The surface this binder covers is a stretch of β-sheet bordered by helices and loops, where aromatic and aliphatic side chains lie among arginines. It belongs to a pyridoxamine 5'-phosphate oxidase family protein from Rothia.

Target sequence: MTSANPHDLPQLDERRCWELLRSHPYGRLAVAAAGVLDVFPVNHGVLGERLYFRTAEGGKLAGVVIGHDVAFEVDEVVNGVARSVVVHGRAEVVEDAGSIEGLDAEGVESYAPTVKTTWVRIVPERVTGREFEVGPEPPRG

The starting design is a helical minibinder of 63 residues: HMTKEQVIMMIIYYMEYQAEELREEVIEAIEEVGLTKDDLRELIRFAEQFGFDSDLLKEVLAQ

Modelled complex:
């Protein structure tokens, strides 16, 4: 394969991709739904090679991403080297109180939070990362 | 009996809301479902990112 495009530089392997995702607490979630493409900043966490973020009670973000294919991206520039990871996957609601119902006939309501928070999980289908040198430095003052 | 995923979400709820009434249930569930030390370290990191109290998990990890 021959390419002069600097964006065809070596890709990060999947393990390195997850390391970057774990080391950055904030990224960008892209979703295409009903012919509209949106990008949302989210604070994410990583558990078991899945991404989690919390949304406000009945928040607009959850309403537009649940049940859709999404892309999530983090990036950094360190010492002139840019690294970017994109996760393509599907967003789904994580059942919080309902998932605990099995603990008991009487305990369910005691687990229910008084503040309604929705956790959303991205189940990855594809993880890709790229690493490349950044172009010329900005002019110095 | 809870799945690993259900135990993880119960732990997140415990830490997020400081649901101390669940402390013993969390400890028992960790043992029953067999969360590994790597699982606990991951949950501690997750908790710290979101500002949740991870002290119980650190105690369990130290055992």

Every structure here, and every gain, loss or tie, is computed rather than measured.

At the start, binder residues M9 and I12 on helix 1, F46 and F50 on helix 3, and F52 in the following loop gather around target W119. Binder E5 and E16 pair with target arginines. Each trial applies its swaps to the working design, the best so far.

Problem: What do E16K and Y17F do to helix 1?

Solution: The pair is predicted to be deleterious. Binder E16 forms a salt bridge with target R54 and a hydrogen bond to target W119. Lysine keeps neither and rests on target T117, perhaps repelled by the arginine. Binder F52 also loses touch with that arginine, while position 17 only grazes the target with either ring.

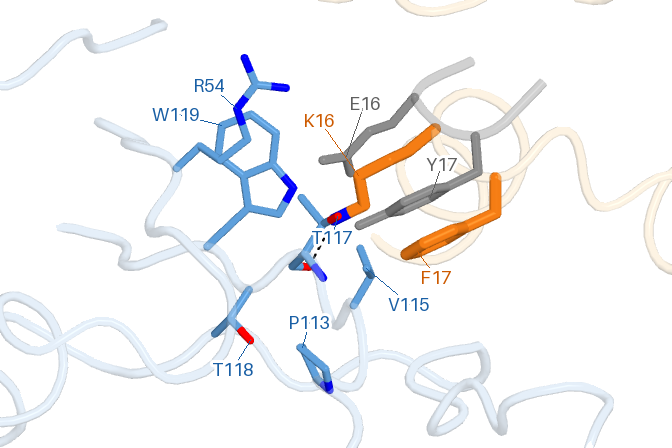
E16K and Y17F near target R54, T117 and W119, with old side chains gray, new ones orange and target residues blue. Each close-up shows one of several predicted models, with close polar atoms joined by dashes; only those that persist from model to model count as bonds in the text.

Problem: Can helix 1 give up two negative charges through E5Q and E16F?

Solution: This is predicted to be strongly deleterious. The variant cannot be placed reliably on the target, so its contacts are unknown. Neither new side chain can form the salt bridges that link binder E5 to target R50 and R121, and binder E16 to target R54, which is a likely cause.

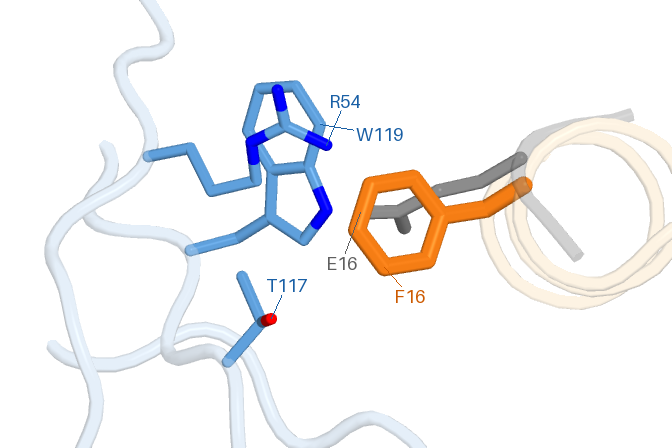
E16F overlaid on the working design's pose, beside target R54, T117 and W119.

Problem: How do E5M and Y13F on helix 1 combine with F52Y in the loop?

Solution: Together they are predicted to be strongly deleterious. Binder M5 leans on target R50 without the former salt bridges, and binder Y52 hydrogen-bonds to target R54 and W119 while binder E16 loses its bridge. Binder F13 gains contacts with target A97, V108 and Y111, but the lost charge pairs may outweigh them.

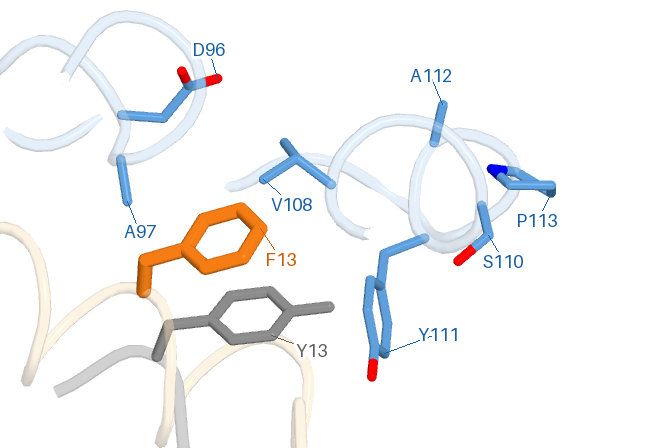
Y13F among target A97, V108 and Y111.

Problem: What follows from E16I and Y17S on helix 1, with E42Y on helix 3?

Solution: The effect is predicted to be strongly deleterious, and no dependable pose emerges. Isoleucine cannot reproduce the polar bonds of binder E16. Binder E42 lies against target L47 and hydrogen-bonds to the backbone of target G48, a fit that a bulky ring might disturb.

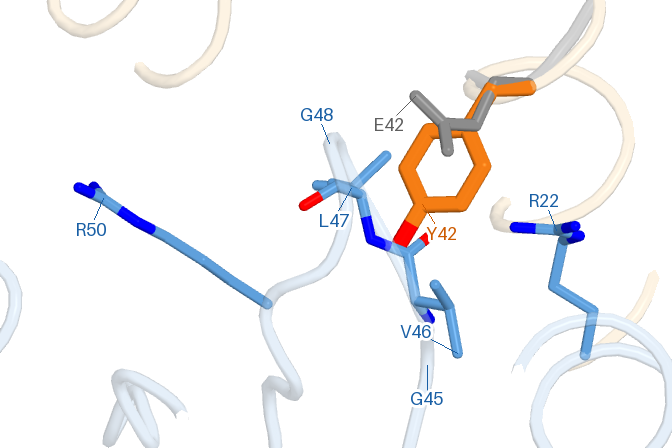
E42Y overlaid on the working design's pose, near target R22, L47 and G48.

Problem: Does helix 3 accept the branched side chains of F46I and Q49V?

Solution: These swaps are predicted to be strongly deleterious, leaving the binder's placement uncertain. Binder F46 spans target G45, L47, Y52 and W119, while binder Q49 touches target P25 and bonds to the backbone of target H44. Isoleucine covers less surface, valine has no hydrogen-bonding group, and β-branching tends to suit helices less well. Any of these could contribute.

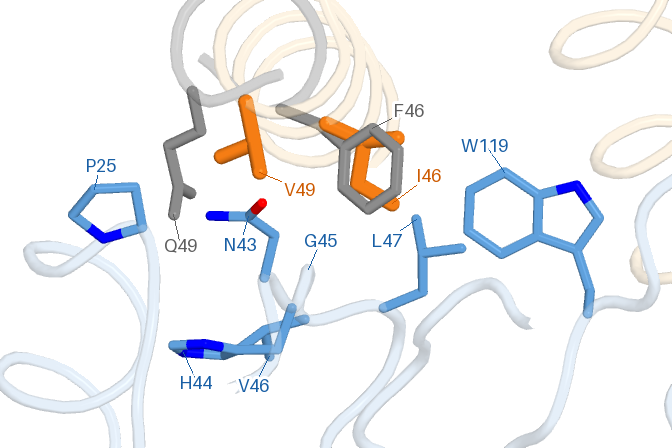
F46I and Q49V near target P25, H44, L47 and W119.

Problem: What about the aromatic swaps E5W and F46Y?

Solution: They are predicted to be strongly deleterious, with no trustworthy complex to inspect. Tryptophan removes the charge facing target R50 and R121. Tyrosine keeps the ring at binder position 46 but may bury a hydroxyl without a partner. The two effects cannot be separated.

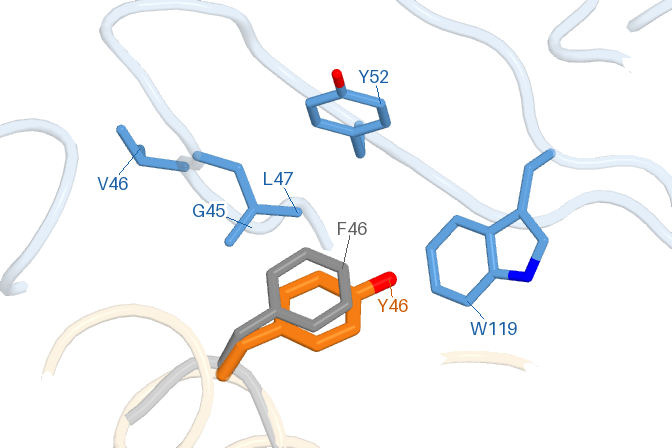
F46Y overlaid on the working design's pose, beside target L47, Y52 and W119.

Problem: What happens with E16R, E25S and F46L, spread over helices 1, 2 and 3?

Solution: The set is predicted to be strongly deleterious, and the pose is unresolved. Binder E25 only brushes target L103, so suspicion falls on the other swaps. Arginine would bring like charge toward target R54, and leucine lacks the broad ring that meets target Y52 and W119.

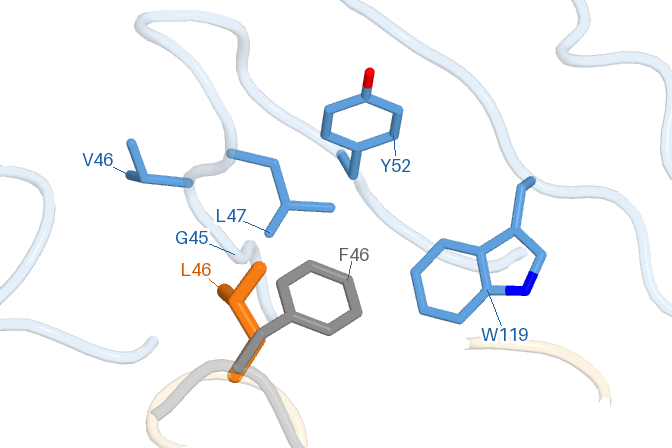
F46L overlaid on the working design's pose, near target G45, L47, Y52 and W119.

Problem: Can side chains close to glutamate in size stand in for it, as in E5Q and E16M?

Solution: This pairing is predicted to be strongly deleterious and yields no reliable placement. Both replacements are long and flexible but uncharged, which suggests that shape alone does not satisfy target R50, R54 and R121. The starting sequence remains the working design.

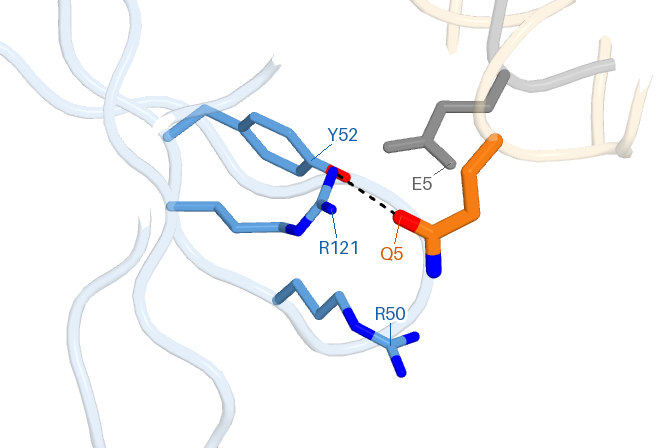
E5Q beside target R50, Y52 and R121.

Problem: How does the binder respond to Y13F on helix 1 and R45Y on helix 3?

Solution: The change is predicted to be beneficial, and both swaps enter the working design. Binder Y13 has no lasting contact, whereas phenylalanine, lacking the hydroxyl, settles against the largely nonpolar target A97, V108 and Y111. Binder R45 sits near the like charge of target R22, whereas tyrosine rests on that residue and bonds to its backbone. Either swap could explain the gain, which comes despite binder E5 losing its bridge to target R50.

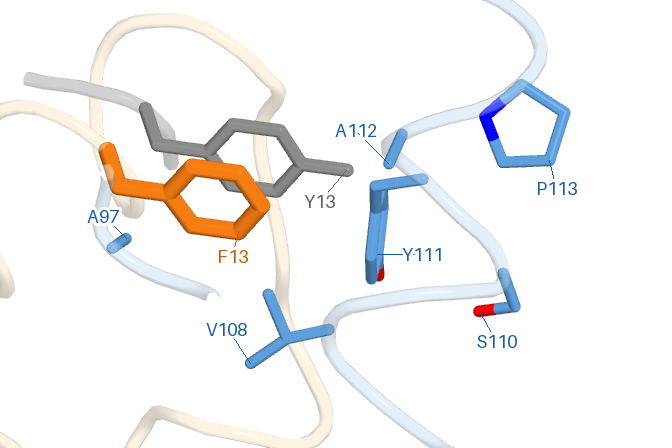
Y13F with target A97, V108, Y111 and P113.

Problem: Where do M10F and E16S, both on helix 1, take this design?

Solution: They are predicted to be deleterious and are dropped. Binder M10 touches target L103, and phenylalanine reaches target V108 as well. Serine, however, makes no stable contact, and binder M9 leaves target W119. The added packing apparently fails to repay these losses, notably the bridge to target R54.

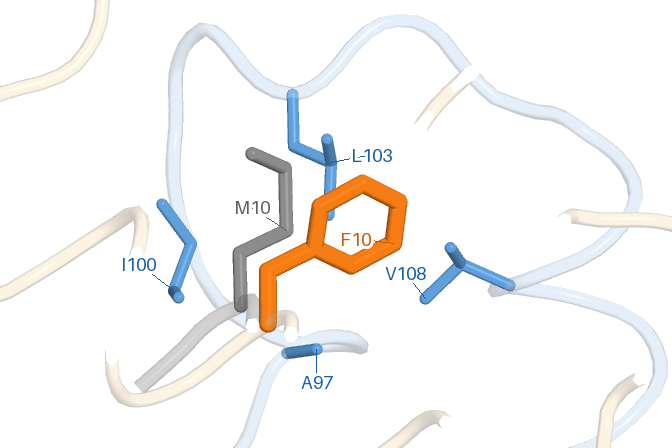
M10F near target I100, L103 and V108.

Problem: What comes of shortening the acid with E16D, alongside Q18R in the adjoining loop?

Solution: The result is predicted to be deleterious. Aspartate keeps the bridge to target R54 and hydrogen-bonds to target T117 and W119, while binder R18 loses a faint touch on target Y111. The cost may lie elsewhere, since binder Q6, M9 and F13 lose packing against target I100, W119 and Y111, respectively.

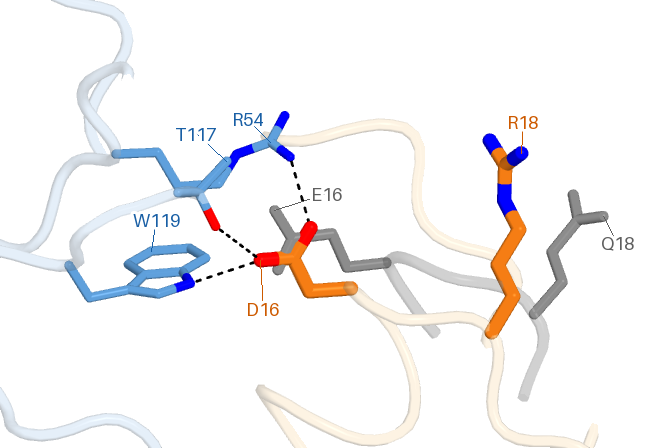
E16D and Q18R with target R54, T117 and W119.

Problem: Does it matter if two glutamines become leucines, Q6L on helix 1 and Q18L in the loop?

Solution: Doing so is predicted to be deleterious. Binder Q6 rests against target I100, which leucine hardly reaches, and position 18 skims target Y111 either way. These small differences explain little, but added hydrophobicity evidently does not guarantee added contact.

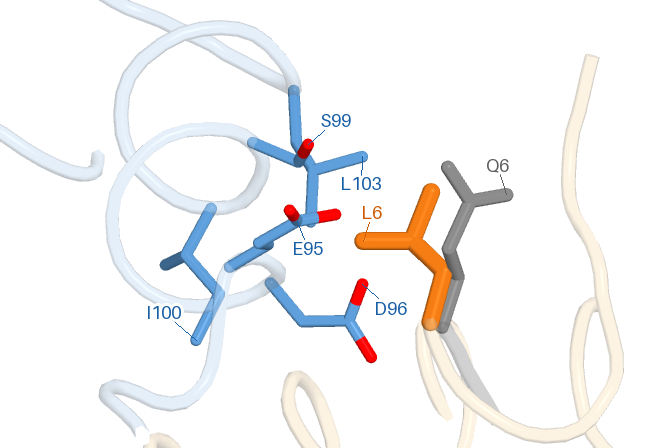
Q6L near target E95, I100 and L103.

Problem: What is the effect of Q6Y on helix 1 with E42T on helix 3?

Solution: It is predicted to be strongly deleterious, with no credible docked arrangement. In the working design, binder E42 bridges to target R22 besides contacting target L47 and G48. Short, uncharged threonine probably cannot cover those roles, and tyrosine may fit poorly where binder Q6 meets target I100.

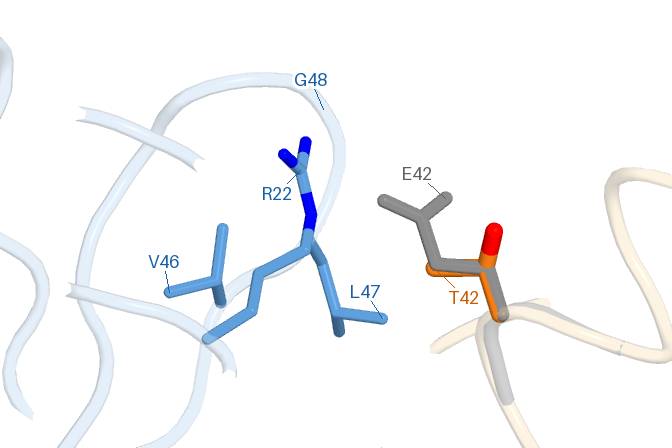
E42T overlaid on the working design's pose, beside target R22, L47 and G48.

Problem: How do larger side chains around target W119 fare, with I12F and F52W?

Solution: The combination is predicted to be neutral, so the working design stands. Both positions keep touching target W119. Binder F12 adds target L47, but binder W52 gives up target R54. Contacts elsewhere also come and go, and the changes plausibly cancel.

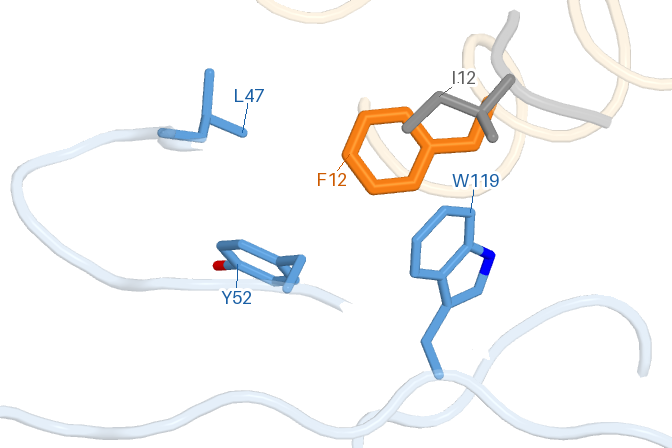
I12F beside target L47, Y52 and W119.

Problem: What do H1S at the N-terminus, E21G in a loop and F50M on helix 3 add up to?

Solution: The trio is predicted to be beneficial and is carried forward. Binder position 1 has no steady contact before or after. Binder E21 touches and hydrogen-bonds to target Y111, and glycine bonds to it through the backbone. Binder M50 keeps target N43, H44 and W119 but releases G45. Its flexibility may let helix 3 settle, as binder F46 gains target V46 and binder Q49 gains target L21 and R22, though no single swap can take the credit.

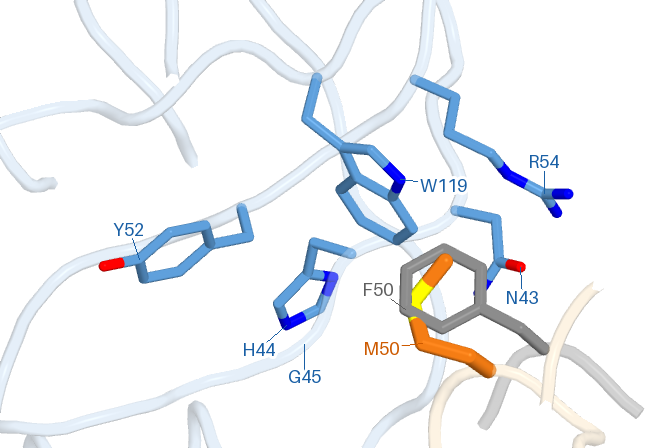
F50M among target N43, H44, G45 and W119.

Problem: What if E20Q in the loop accompanies Y45R, which restores the arginine on helix 3?

Solution: This is predicted to be beneficial, and both swaps are kept. Binder position 20 only grazes target Y111 in either form. Binder Y45 by now has no persistent contact, and neither does the arginine. The contacts do not explain the gain.

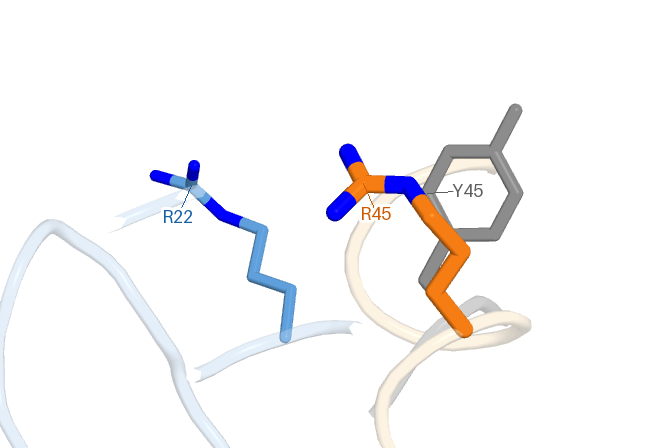
Y45R with target R22.

This working design is the overall best, predicted to be far better than the start. It carries H1S, Y13F, E20Q, E21G and F50M, with position 45 back at arginine.

Final sequence: SMTKEQVIMMIIFYMEYQAQGLREEVIEAIEEVGLTKDDLRELIRFAEQMGFDSDLLKEVLAQ

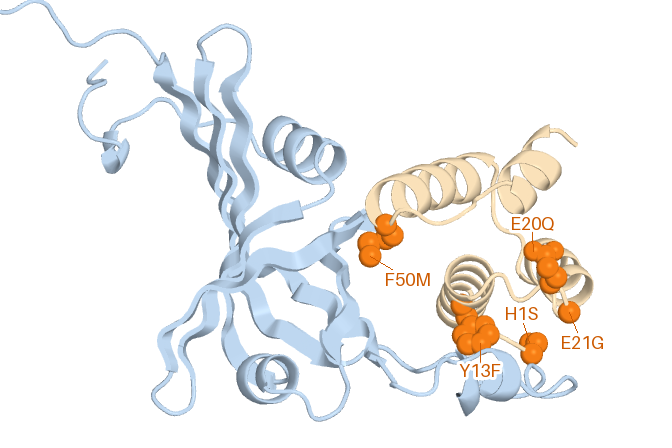
The final complex, with the target pale blue, the binder pale orange and side chains that differ from the start as orange spheres.

What does this target want from a binder? The predictions favor a hydrophobic cluster around target W119, supplied by binder M9, I12, F46, M50 and F52, with larger rings tolerated jointly at positions 12 and 52. They also favor designs with binder F13 against target A97, V108 and Y111, and with binder E42 and Q49 hydrogen-bonding to the target backbone. Glutamates at binder positions 5 and 16 complete the interface by pairing with target R121 and R54.

They disfavor removing those charges, shortening binder E16, or replacing binder E42 or F46. Every variant that does so is predicted to be deleterious, although each carries more than one swap. Extra hydrophobic contact looks worthwhile here only when the central packing and those two salt bridges survive.